A helical minibinder against mycothiol acetyltransferase

An arginine sits in a surface loop of mycothiol acetyltransferase, an enzyme from Actinomycetes, just beyond a short helical turn of threonine and alanines. Facing it is a 65-residue minibinder with two helices and a C-terminal tail. All structures and binding effects described here come from computational prediction, not from laboratory measurement.

Target sequence: MSVETEVVHEATDELVEAFARLLPQLSSKAKPLDHEAVGRLTGASTNTLLAARVEGVIVGMLTLVMSPLPSGLRAHIEDVVVDTAARGHGVGKVLIDKALVLAADAGARTVDLTSRPSREAANRLYERAGFQRRESAVYRVTLD

Starting binder: GEEELEEAREEYDEAFKRLLRFMREAGKDGSPEMEERVEKAYKKADKAVAKYEEAAEENGEPFEI

Here is the predicted structure of the unmutated complex.
Amino acid sequence: MSVETEVVHEATDELVEAFARLLPQLSSKAKPLDHEAVGRLTGASTNTLLAARVEGVIVGMLTLVMSPLPSGLRAHIEDVVVDTAARGHGVGKVLIDKALVLAADAGARTVDLTSRPSREAANRLYERAGFQRRESAVYRVTLD
Amino acid sequence: GEEELEEAREEYDEAFKRLLRFMREAGKDGSPEMEERVEKAYKKADKAVAKYEEAAEENGEPFEI
């Protein structure tokens, strides 16, 4: 079975349903997104939303964020999710490879992502795709 | 062994193809019966891929996500 990728440009009922299946797998605390919320995601100018399909069904998603900054175009990958039932078909690899092509075409010199150490399969994928682990800290403050 | 890996892969491929077919049908038929079929197929595919992944590891084969 082949994996096809596409840039998502608008909200559809299909996309809303795909988010309903996929977001809980990304975060157990994820709230459902309605059609309007999905529309805001597809319309965000700095974001490129990728979907992966197998036999016409969306089984994975990735968000590529590209920000023009004074220091250059900064690219990073967010919210990579592959349906657990679709593992074993290289969906994650196809999504990552497409994101890297799009970032390079846009003029980014690097693409960053963060990943928990416990995500071993994903981390192996990132390393095979050419990502190198860096020794940088991520600092967070919670805003209420 | 290799034979167990091939069987696990084939079981997974079949379960996944069935899941995809039901998901496409559910896009046209939102009935509770269709939703139940999708949920059952989902569980079968998820279980089958876990067995396939385990078999791949035991045989030193790559498992691509």
């Amino acid at each position: 079975m082949s994996v096809e990728t596409e840039v998502v440009h608008e909200a559809t009922d299909e996309l809303v349903e795909a988010f309903a299946r996929l977001l809980p797998q990304l975060s157990s605390k994820a709230k459902p997104l309605d059609h309007e919320a999905v529309g805001r995601l597809t319309g965000a100018s700095t974001n490129t939303l990728l979907a992966a399909r197998v036999e016409g069904v969306i089984v994975g998603m990735l968000t590529l964020v590209m920000s023009p900054l004074p220091s250059g175009l900064r690219a990073h990958i967010e919210d990579v999710v592959v349906d657990t039932a679709a593992r074993g078909h290289g969906v994650g690899k196809v999504l990552i490879d497409k994101a890297l092509v799009l970032a390079a075409d846009a003029g980014a010199r690097t693409v960053d992502l963060t990943s928990r150490p416990s995500r071993e399969a994903a981390n192996r994928l990132y390393e095979r795709a050419g990502f190198q682990r860096r020794e940088s800290a991520v600092y967070r403050v919670t805003l209420d | 062994g290799e034979e167990e890996l091939e069987e696990a892969r084939e079981e997974y491929d079949e379960a996944f193809k069935r899941l995809l077919r039901f998901m496409r049908e559910a896009g046209k038929d939102g009935s509770p019966e269709m939703e139940e079929r999708v949920e059952k197929a989902y569980k079968k595919a998820d279980k089958a891929v876990a067995k396939y992944e385990e078999a791949a590891e035991e045989n030193g084969e790559p498992f691509e996500i």

That arginine is target R87. In the starting design, the binder's first helix lies across target M1, V54, E55, V57 and H89. Its second helix runs past target D83 to R87, and its tail reaches toward target A121 to R128. Every substitution is in the binder, and each variant is built on and compared with the current lead, initially the starting design.

The variant carrying D13W and D46A ranks about the same as the starting design and is set aside. In the first helix, the tryptophan packs against target H89, which the aspartate only grazed. In the second, alanine gives up a hydrogen bond to target T84. Gain and loss may cancel, or both may matter little.

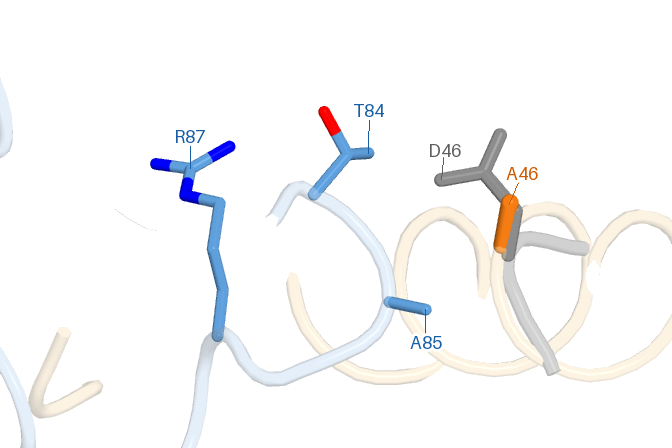
D46A near target T84, A85 and R87, with the old side chain gray, the new one orange and target residues blue. Here and below, any dashes link polar atoms that lie close in one sampled model; the text counts only contacts that most of the models share.

With F16L and G27R, predicted affinity increases, and this variant becomes the current lead. Leucine keeps the phenylalanine's contacts with target M1, A86 and H89 but lets go of V54 and A85. Farther along the first helix, where glycine made no steady contact, arginine lies against target E14 and forms a salt bridge with E17. Reaching this acidic patch is a plausible benefit, though the two substitutions cannot be separated.

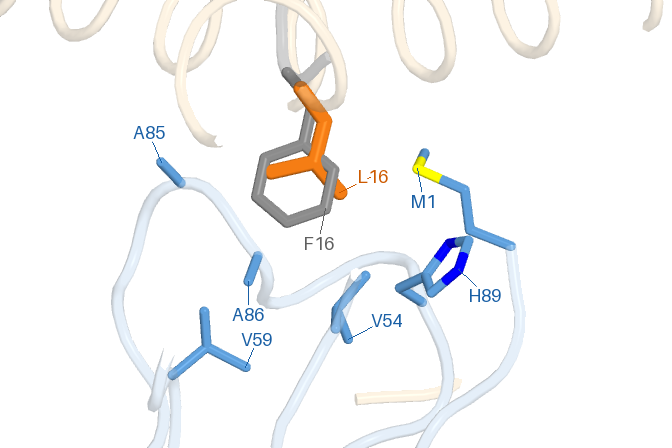
F16L among target M1, V54, A85, A86 and H89.

Combining L16Q with Y42F makes predicted binding far weaker. The model finds no confident pose, so only the earlier contacts can be read. Glutamine puts a polar amide where leucine packed against target M1, A86 and H89. Phenylalanine lacks the hydroxyl with which binder Y42, in the second helix, hydrogen-bonded to target Q25 and D83. Either change could be costly.

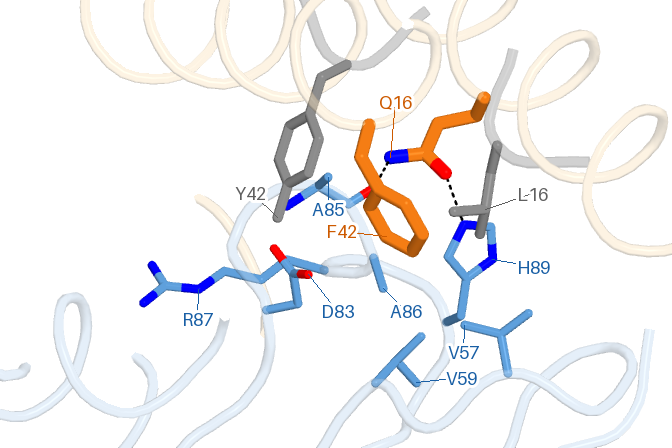
Y42F and L16Q with target D83, A85, A86 and H89.

K17R with E64K leaves predicted affinity essentially unchanged, and neither is kept. In the first helix, arginine retains the lysine's contact with target M1 and adds a salt bridge to E55. In the tail, reversing the charge removes a salt bridge to target R128. One ion pair may simply be traded for another.

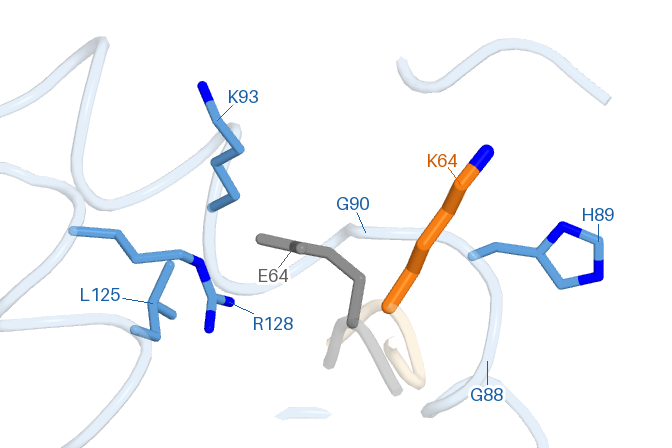
E64K near target H89, G90, K93 and R128.

The pairing of L16Q and F63E ranks far lower. Glutamine leaves the leucine's partners and hydrogen-bonds to the backbone of target T84 and R87. The tail's glutamate abandons the phenylalanine's packing on target R87 and G88 for contacts with A121 and R124, and binder Y12 loses its hold on the target loop. Both L16Q variants fare badly, suggesting that position 16 needs a nonpolar side chain.

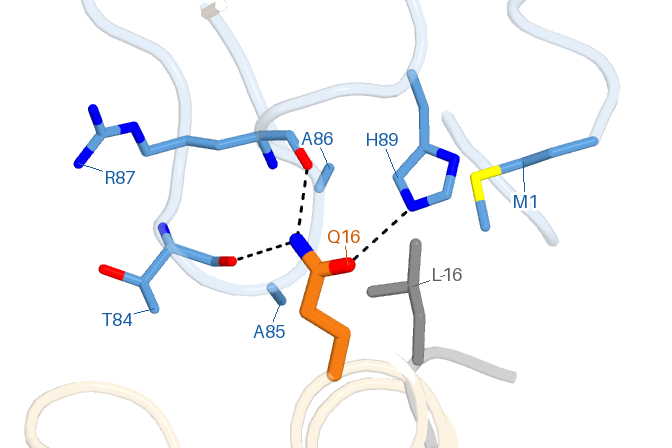
L16Q beside target M1, T84, A85 and R87.

D13E and I65M together have no appreciable effect on the ranking and are not retained. The longer glutamate reaches target H89 with a hydrogen bond. At the binder's C-terminus, methionine loses the isoleucine's packing on target R87 and L125 but still touches A121 and A122. The backbone hydrogen bonds to target G92 and K93 persist, which may explain the tolerance.

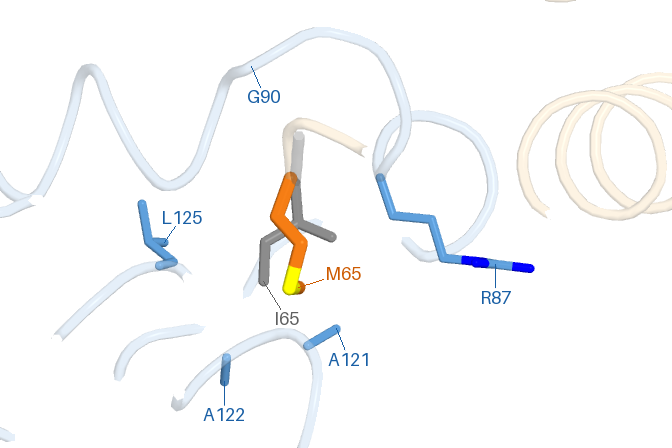
I65M with target R87, A121, A122 and L125.

Predicted affinity decreases sharply with L20I and E64M, and no reliable pose emerges. Binder L20 had rested on target V54, E55 and V57, and isoleucine, branched close to the backbone, may fit there poorly. Methionine cannot keep the salt bridge from binder E64 to target R128. The E64K variant lost that bridge without such a fall, which casts some suspicion on L20I.

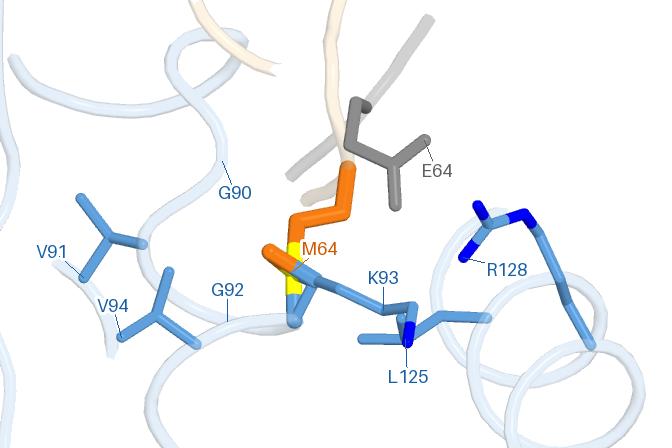
E64M near target G90, K93 and R128.

For A50V with E64H, predicted binding is weaker. Valine in the second helix, like the alanine before it, only brushes target R87. Histidine packs on and hydrogen-bonds to target R128, probably a poorer partner than a carboxylate. Binder R27 also loses its salt bridge to target E17, so the cause is uncertain.

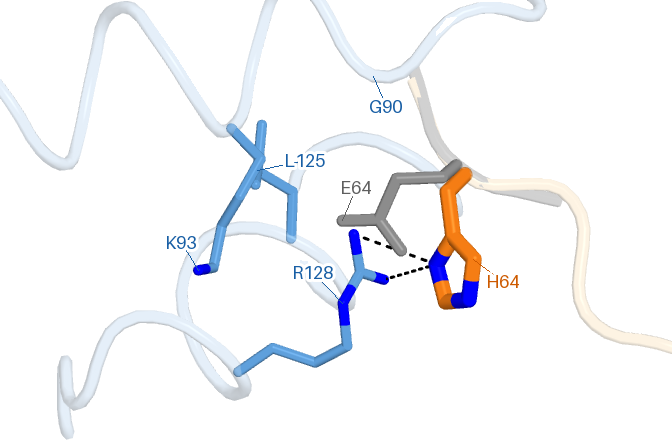
E64H with target G90, K93 and R128.

Y42F alongside V49A ranks lower. Without its hydroxyl, the ring loses the hydrogen bonds to target Q25 and D83 and settles against T84 and A85. The smaller residue at position 49 still touches target R87, but binder E53 no longer forms a salt bridge with that arginine. The result is consistent with position 42 needing a polar tip.

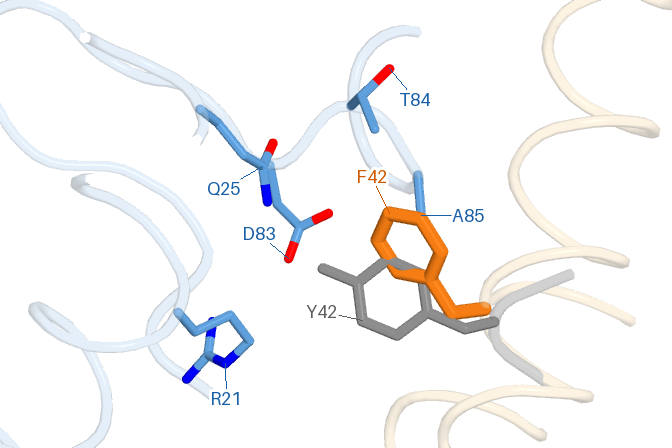
Y42F near target Q25, D83, T84 and A85.

M23E and I65L decrease predicted affinity. Methionine in the first helix had packed on target R21 and V57. Glutamate forms a salt bridge with R21 but also comes close to target D83, where repulsion may outweigh the gain. The terminal leucine loses contact with target L125, a loss that the I65M variant tolerated.

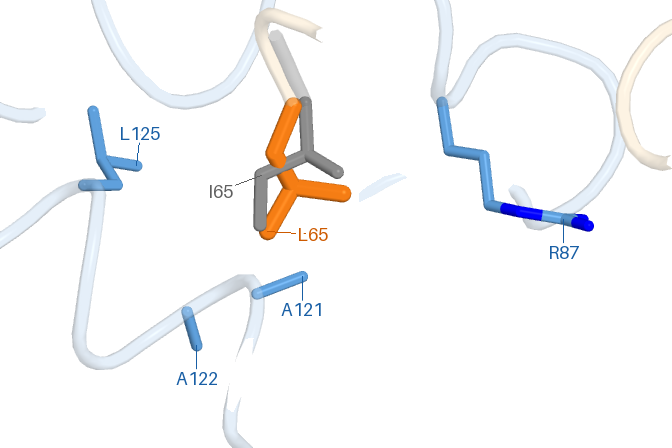
I65L among target R87, A121, A122 and L125.

The variant with K17R and Y42R ranks higher and becomes the current lead. Binder R17 again pairs with target E55. Binder R42 replaces the tyrosine's hydrogen bonds with a salt bridge to target D83, despite the like charge of target R21 nearby. Binder R27 loses its bridge to target E17, while binder D13 gains contacts with target M1 and H89. Matching two target carboxylates with arginines probably helps, although neither substitution is tested alone.

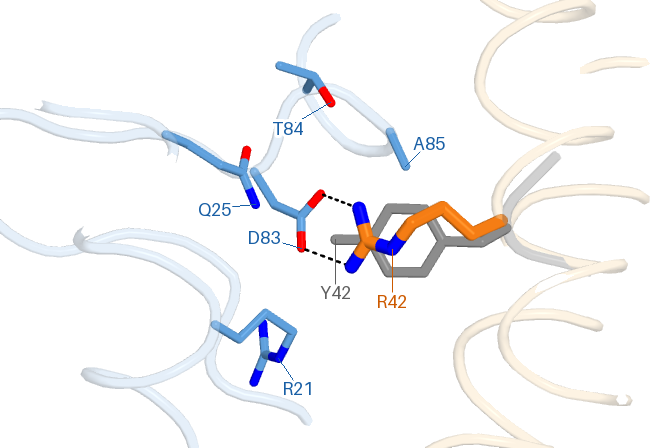
Y42R with target R21, Q25 and D83.

When L16F is combined with V49A, predicted binding is weaker. The restored phenylalanine regains target V54 and A85, while alanine largely withdraws from target R87, on which valine had packed. Both variants containing V49A rank lower, so the lost bulk may matter, but the larger ring could also be responsible.

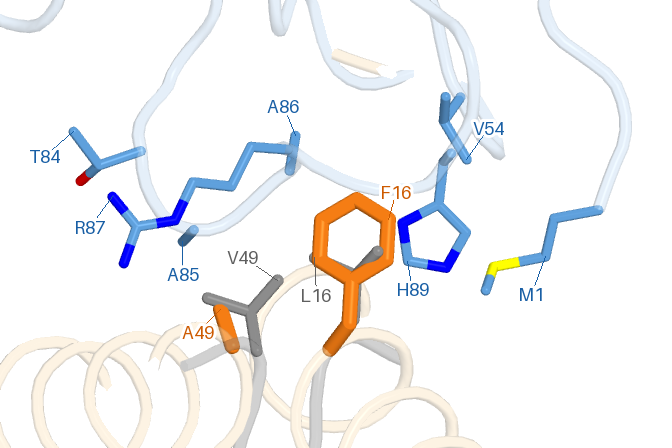
L16F and V49A with target M1, V54, A86, R87 and H89.

R17Q with R27K brings a large decrease in predicted affinity. Glutamine still touches target M1 but loses both the packing and the salt bridge with E55. Lysine at position 27 forms a salt bridge with target E14, where arginine had only packed. The contacts point toward position 17, though they do not fully explain so large a fall.

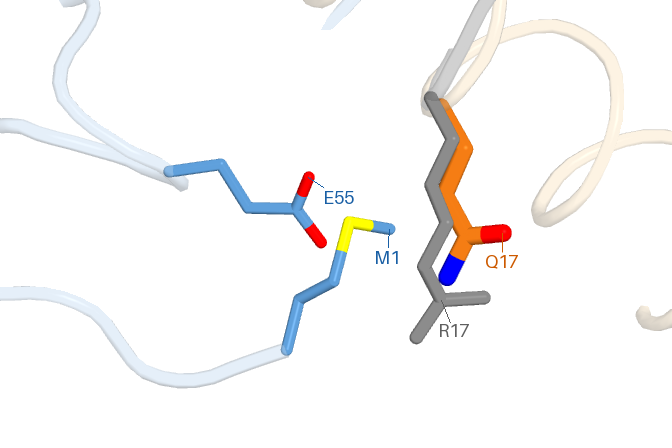
R17Q beside target M1 and E55.

The R17N and A50T variant ranks lower. Asparagine likewise keeps target M1 and loses E55. Threonine adds a hydrogen bond to target R87, which alanine scarcely reached, without rescuing the variant. Both neutral amides at position 17 accompany losses, suggesting that a long, positive side chain suits it.

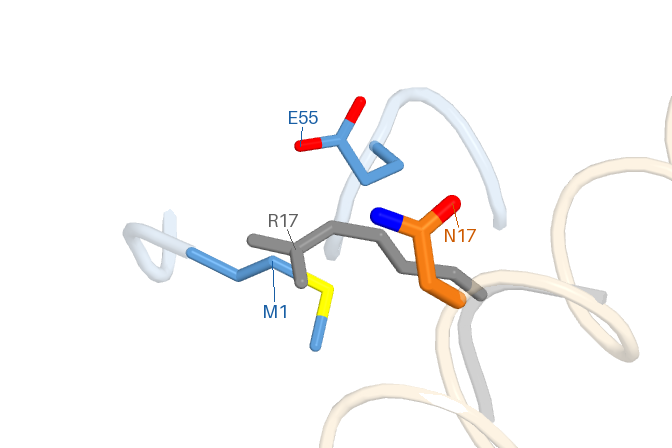
R17N beside target M1 and E55.

With A45S and F63L, predicted affinity decreases. Serine in the second helix, like alanine, hardly meets target A85. Leucine in the tail keeps target G88 but loses the ring's packing on R87. Binder V49 also loses R87, and binder E64 loses a backbone hydrogen bond to target G90, so the hold on this loop appears looser.

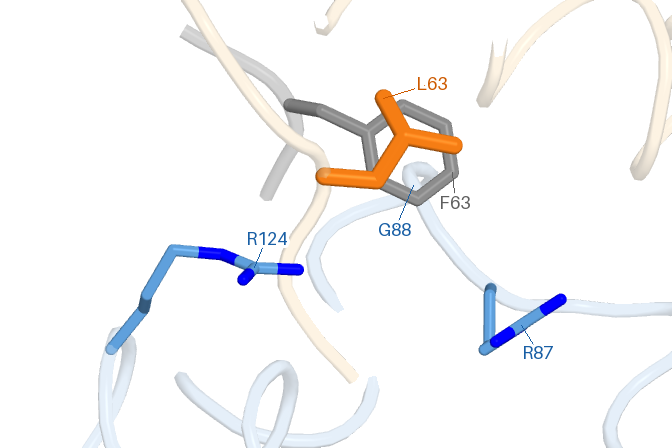
F63L with target R87, G88 and R124.

Predicted binding is much weaker for R24Q with A45E, and the model cannot place the binder confidently. Binder R24 had hydrogen-bonded to the backbone of target E55 and lain across V57, contacts that a shorter glutamine may not sustain. Glutamate brings bulk and charge next to the methyl group of target A85. Either could disrupt docking.

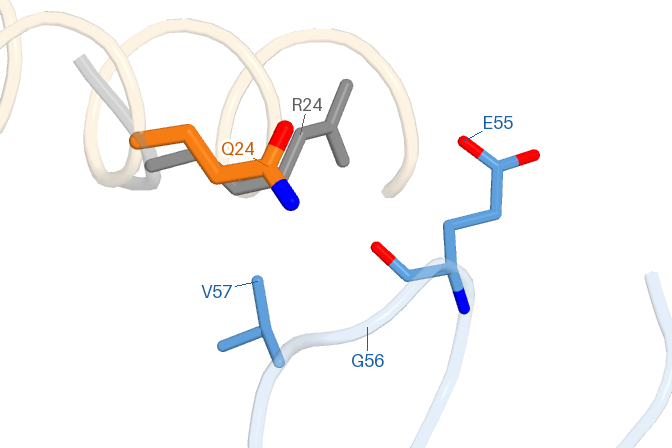
R24Q near target E55, G56 and V57, with the variant laid onto the earlier design's pose.

D13N together with A45I ranks far lower. Asparagine keeps target M1 but loses the aspartate's hydrogen bond to H89. Isoleucine packs on target A85, yet binder Y12, L16 and R17 lose packing on target A85, A86 and E55, respectively. Since earlier leads managed without that hydrogen bond, the bulkier residue at position 45 may be displacing the first helix.

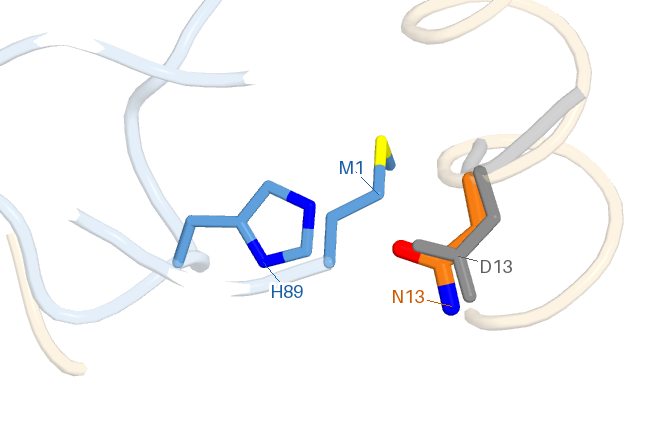
D13N with target M1 and H89.

Y12S and D46V increase predicted affinity, and both pass into the current lead. Serine surrenders the tyrosine's packing and backbone hydrogen bonds around target A85 and G88, barely reaching H89. Valine packs on target T84 and A85, which the aspartate only skimmed in the preceding lead. Binder R24 gains a salt bridge to target E55, while binder V49 and E53 lose their contacts with R87. A nonpolar side chain against two methyl-bearing residues is a plausible gain, but removing the tyrosine may also let the helices settle differently.

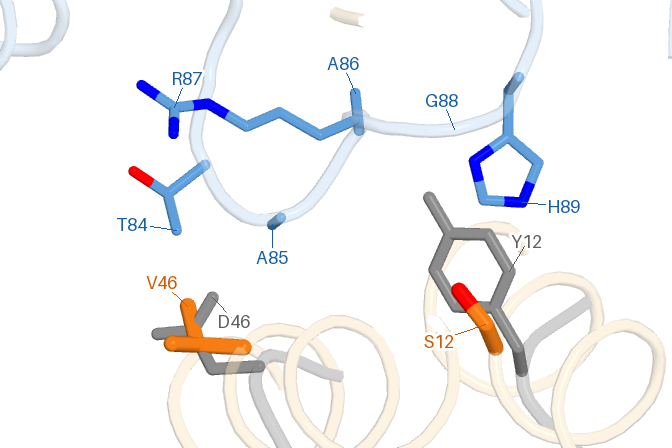
Y12S and D46V along target T84, A85, G88 and H89.

The V46L and F63S variant ranks about level with the current lead and is not adopted. Leucine covers target T84 and A85 as valine did. Serine loses the ring's packing on target R87 and G88 but keeps the backbone hydrogen bond to R124, while binder E53 regains its salt bridge to R87. The aromatic ring thus seems dispensable in this setting, which cautions against blaming position 63 alone for earlier losses.

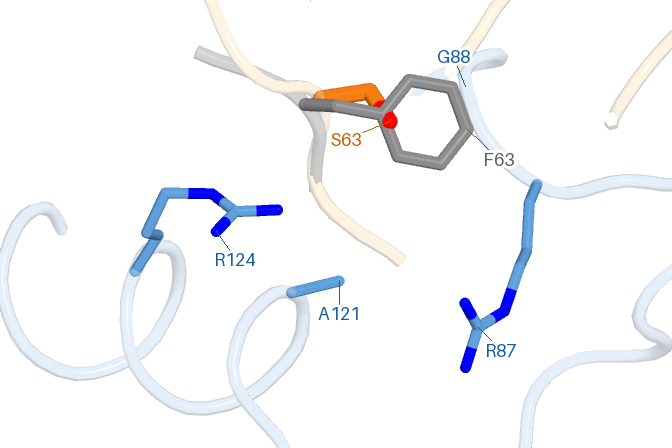
F63S near target R87, G88 and R124.

The best design overall carries Y12S, F16L, K17R, G27R, Y42R and D46V. It ranks far higher than the starting design, and its predicted interface is confident.

Final binder: GEEELEEAREESDEALRRLLRFMREARKDGSPEMEERVEKARKKAVKAVAKYEEAAEENGEPFEI

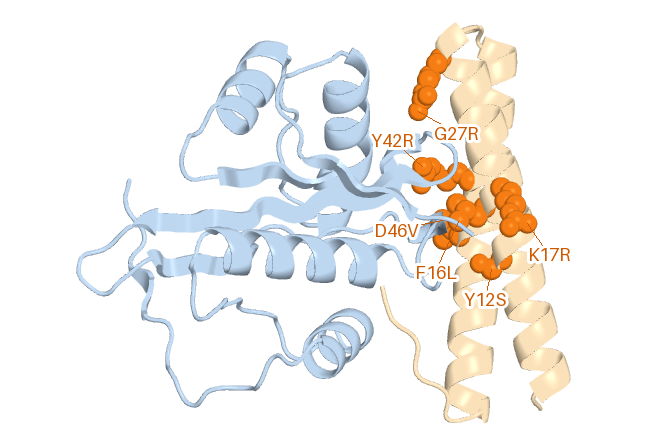
The final complex, with the target pale blue, the binder pale orange and side chains that differ from the start as orange spheres.

The predictions favor a nonpolar core bordered by arginines, with the caveat that substitutions always came in pairs. On the binder's first helix, L16, L20 and M23 cover target M1, A86, H89, V54 and V57, while R17 and R24 pair with target E55 and R27 with target E14. On the second helix, they favor arginine at position 42 facing target D83, alanine at 45, valine or leucine at 46 against target T84 and A85, and valine at 49. Position 12 can be small. The tail binds through backbone hydrogen bonds, an acidic residue at 64 facing target R128, and a nonpolar residue at 65 against target A121 and A122.

The predictions argue against glutamine at binder position 16, neutral amides at 17 or 24, isoleucine at 20, glutamate at 23, phenylalanine at 42, enlarging A45 and shrinking V49. Added contacts alone do not ensure stronger predicted binding: side chains appear to help most when they match the local charge and shape without dislodging their neighbors.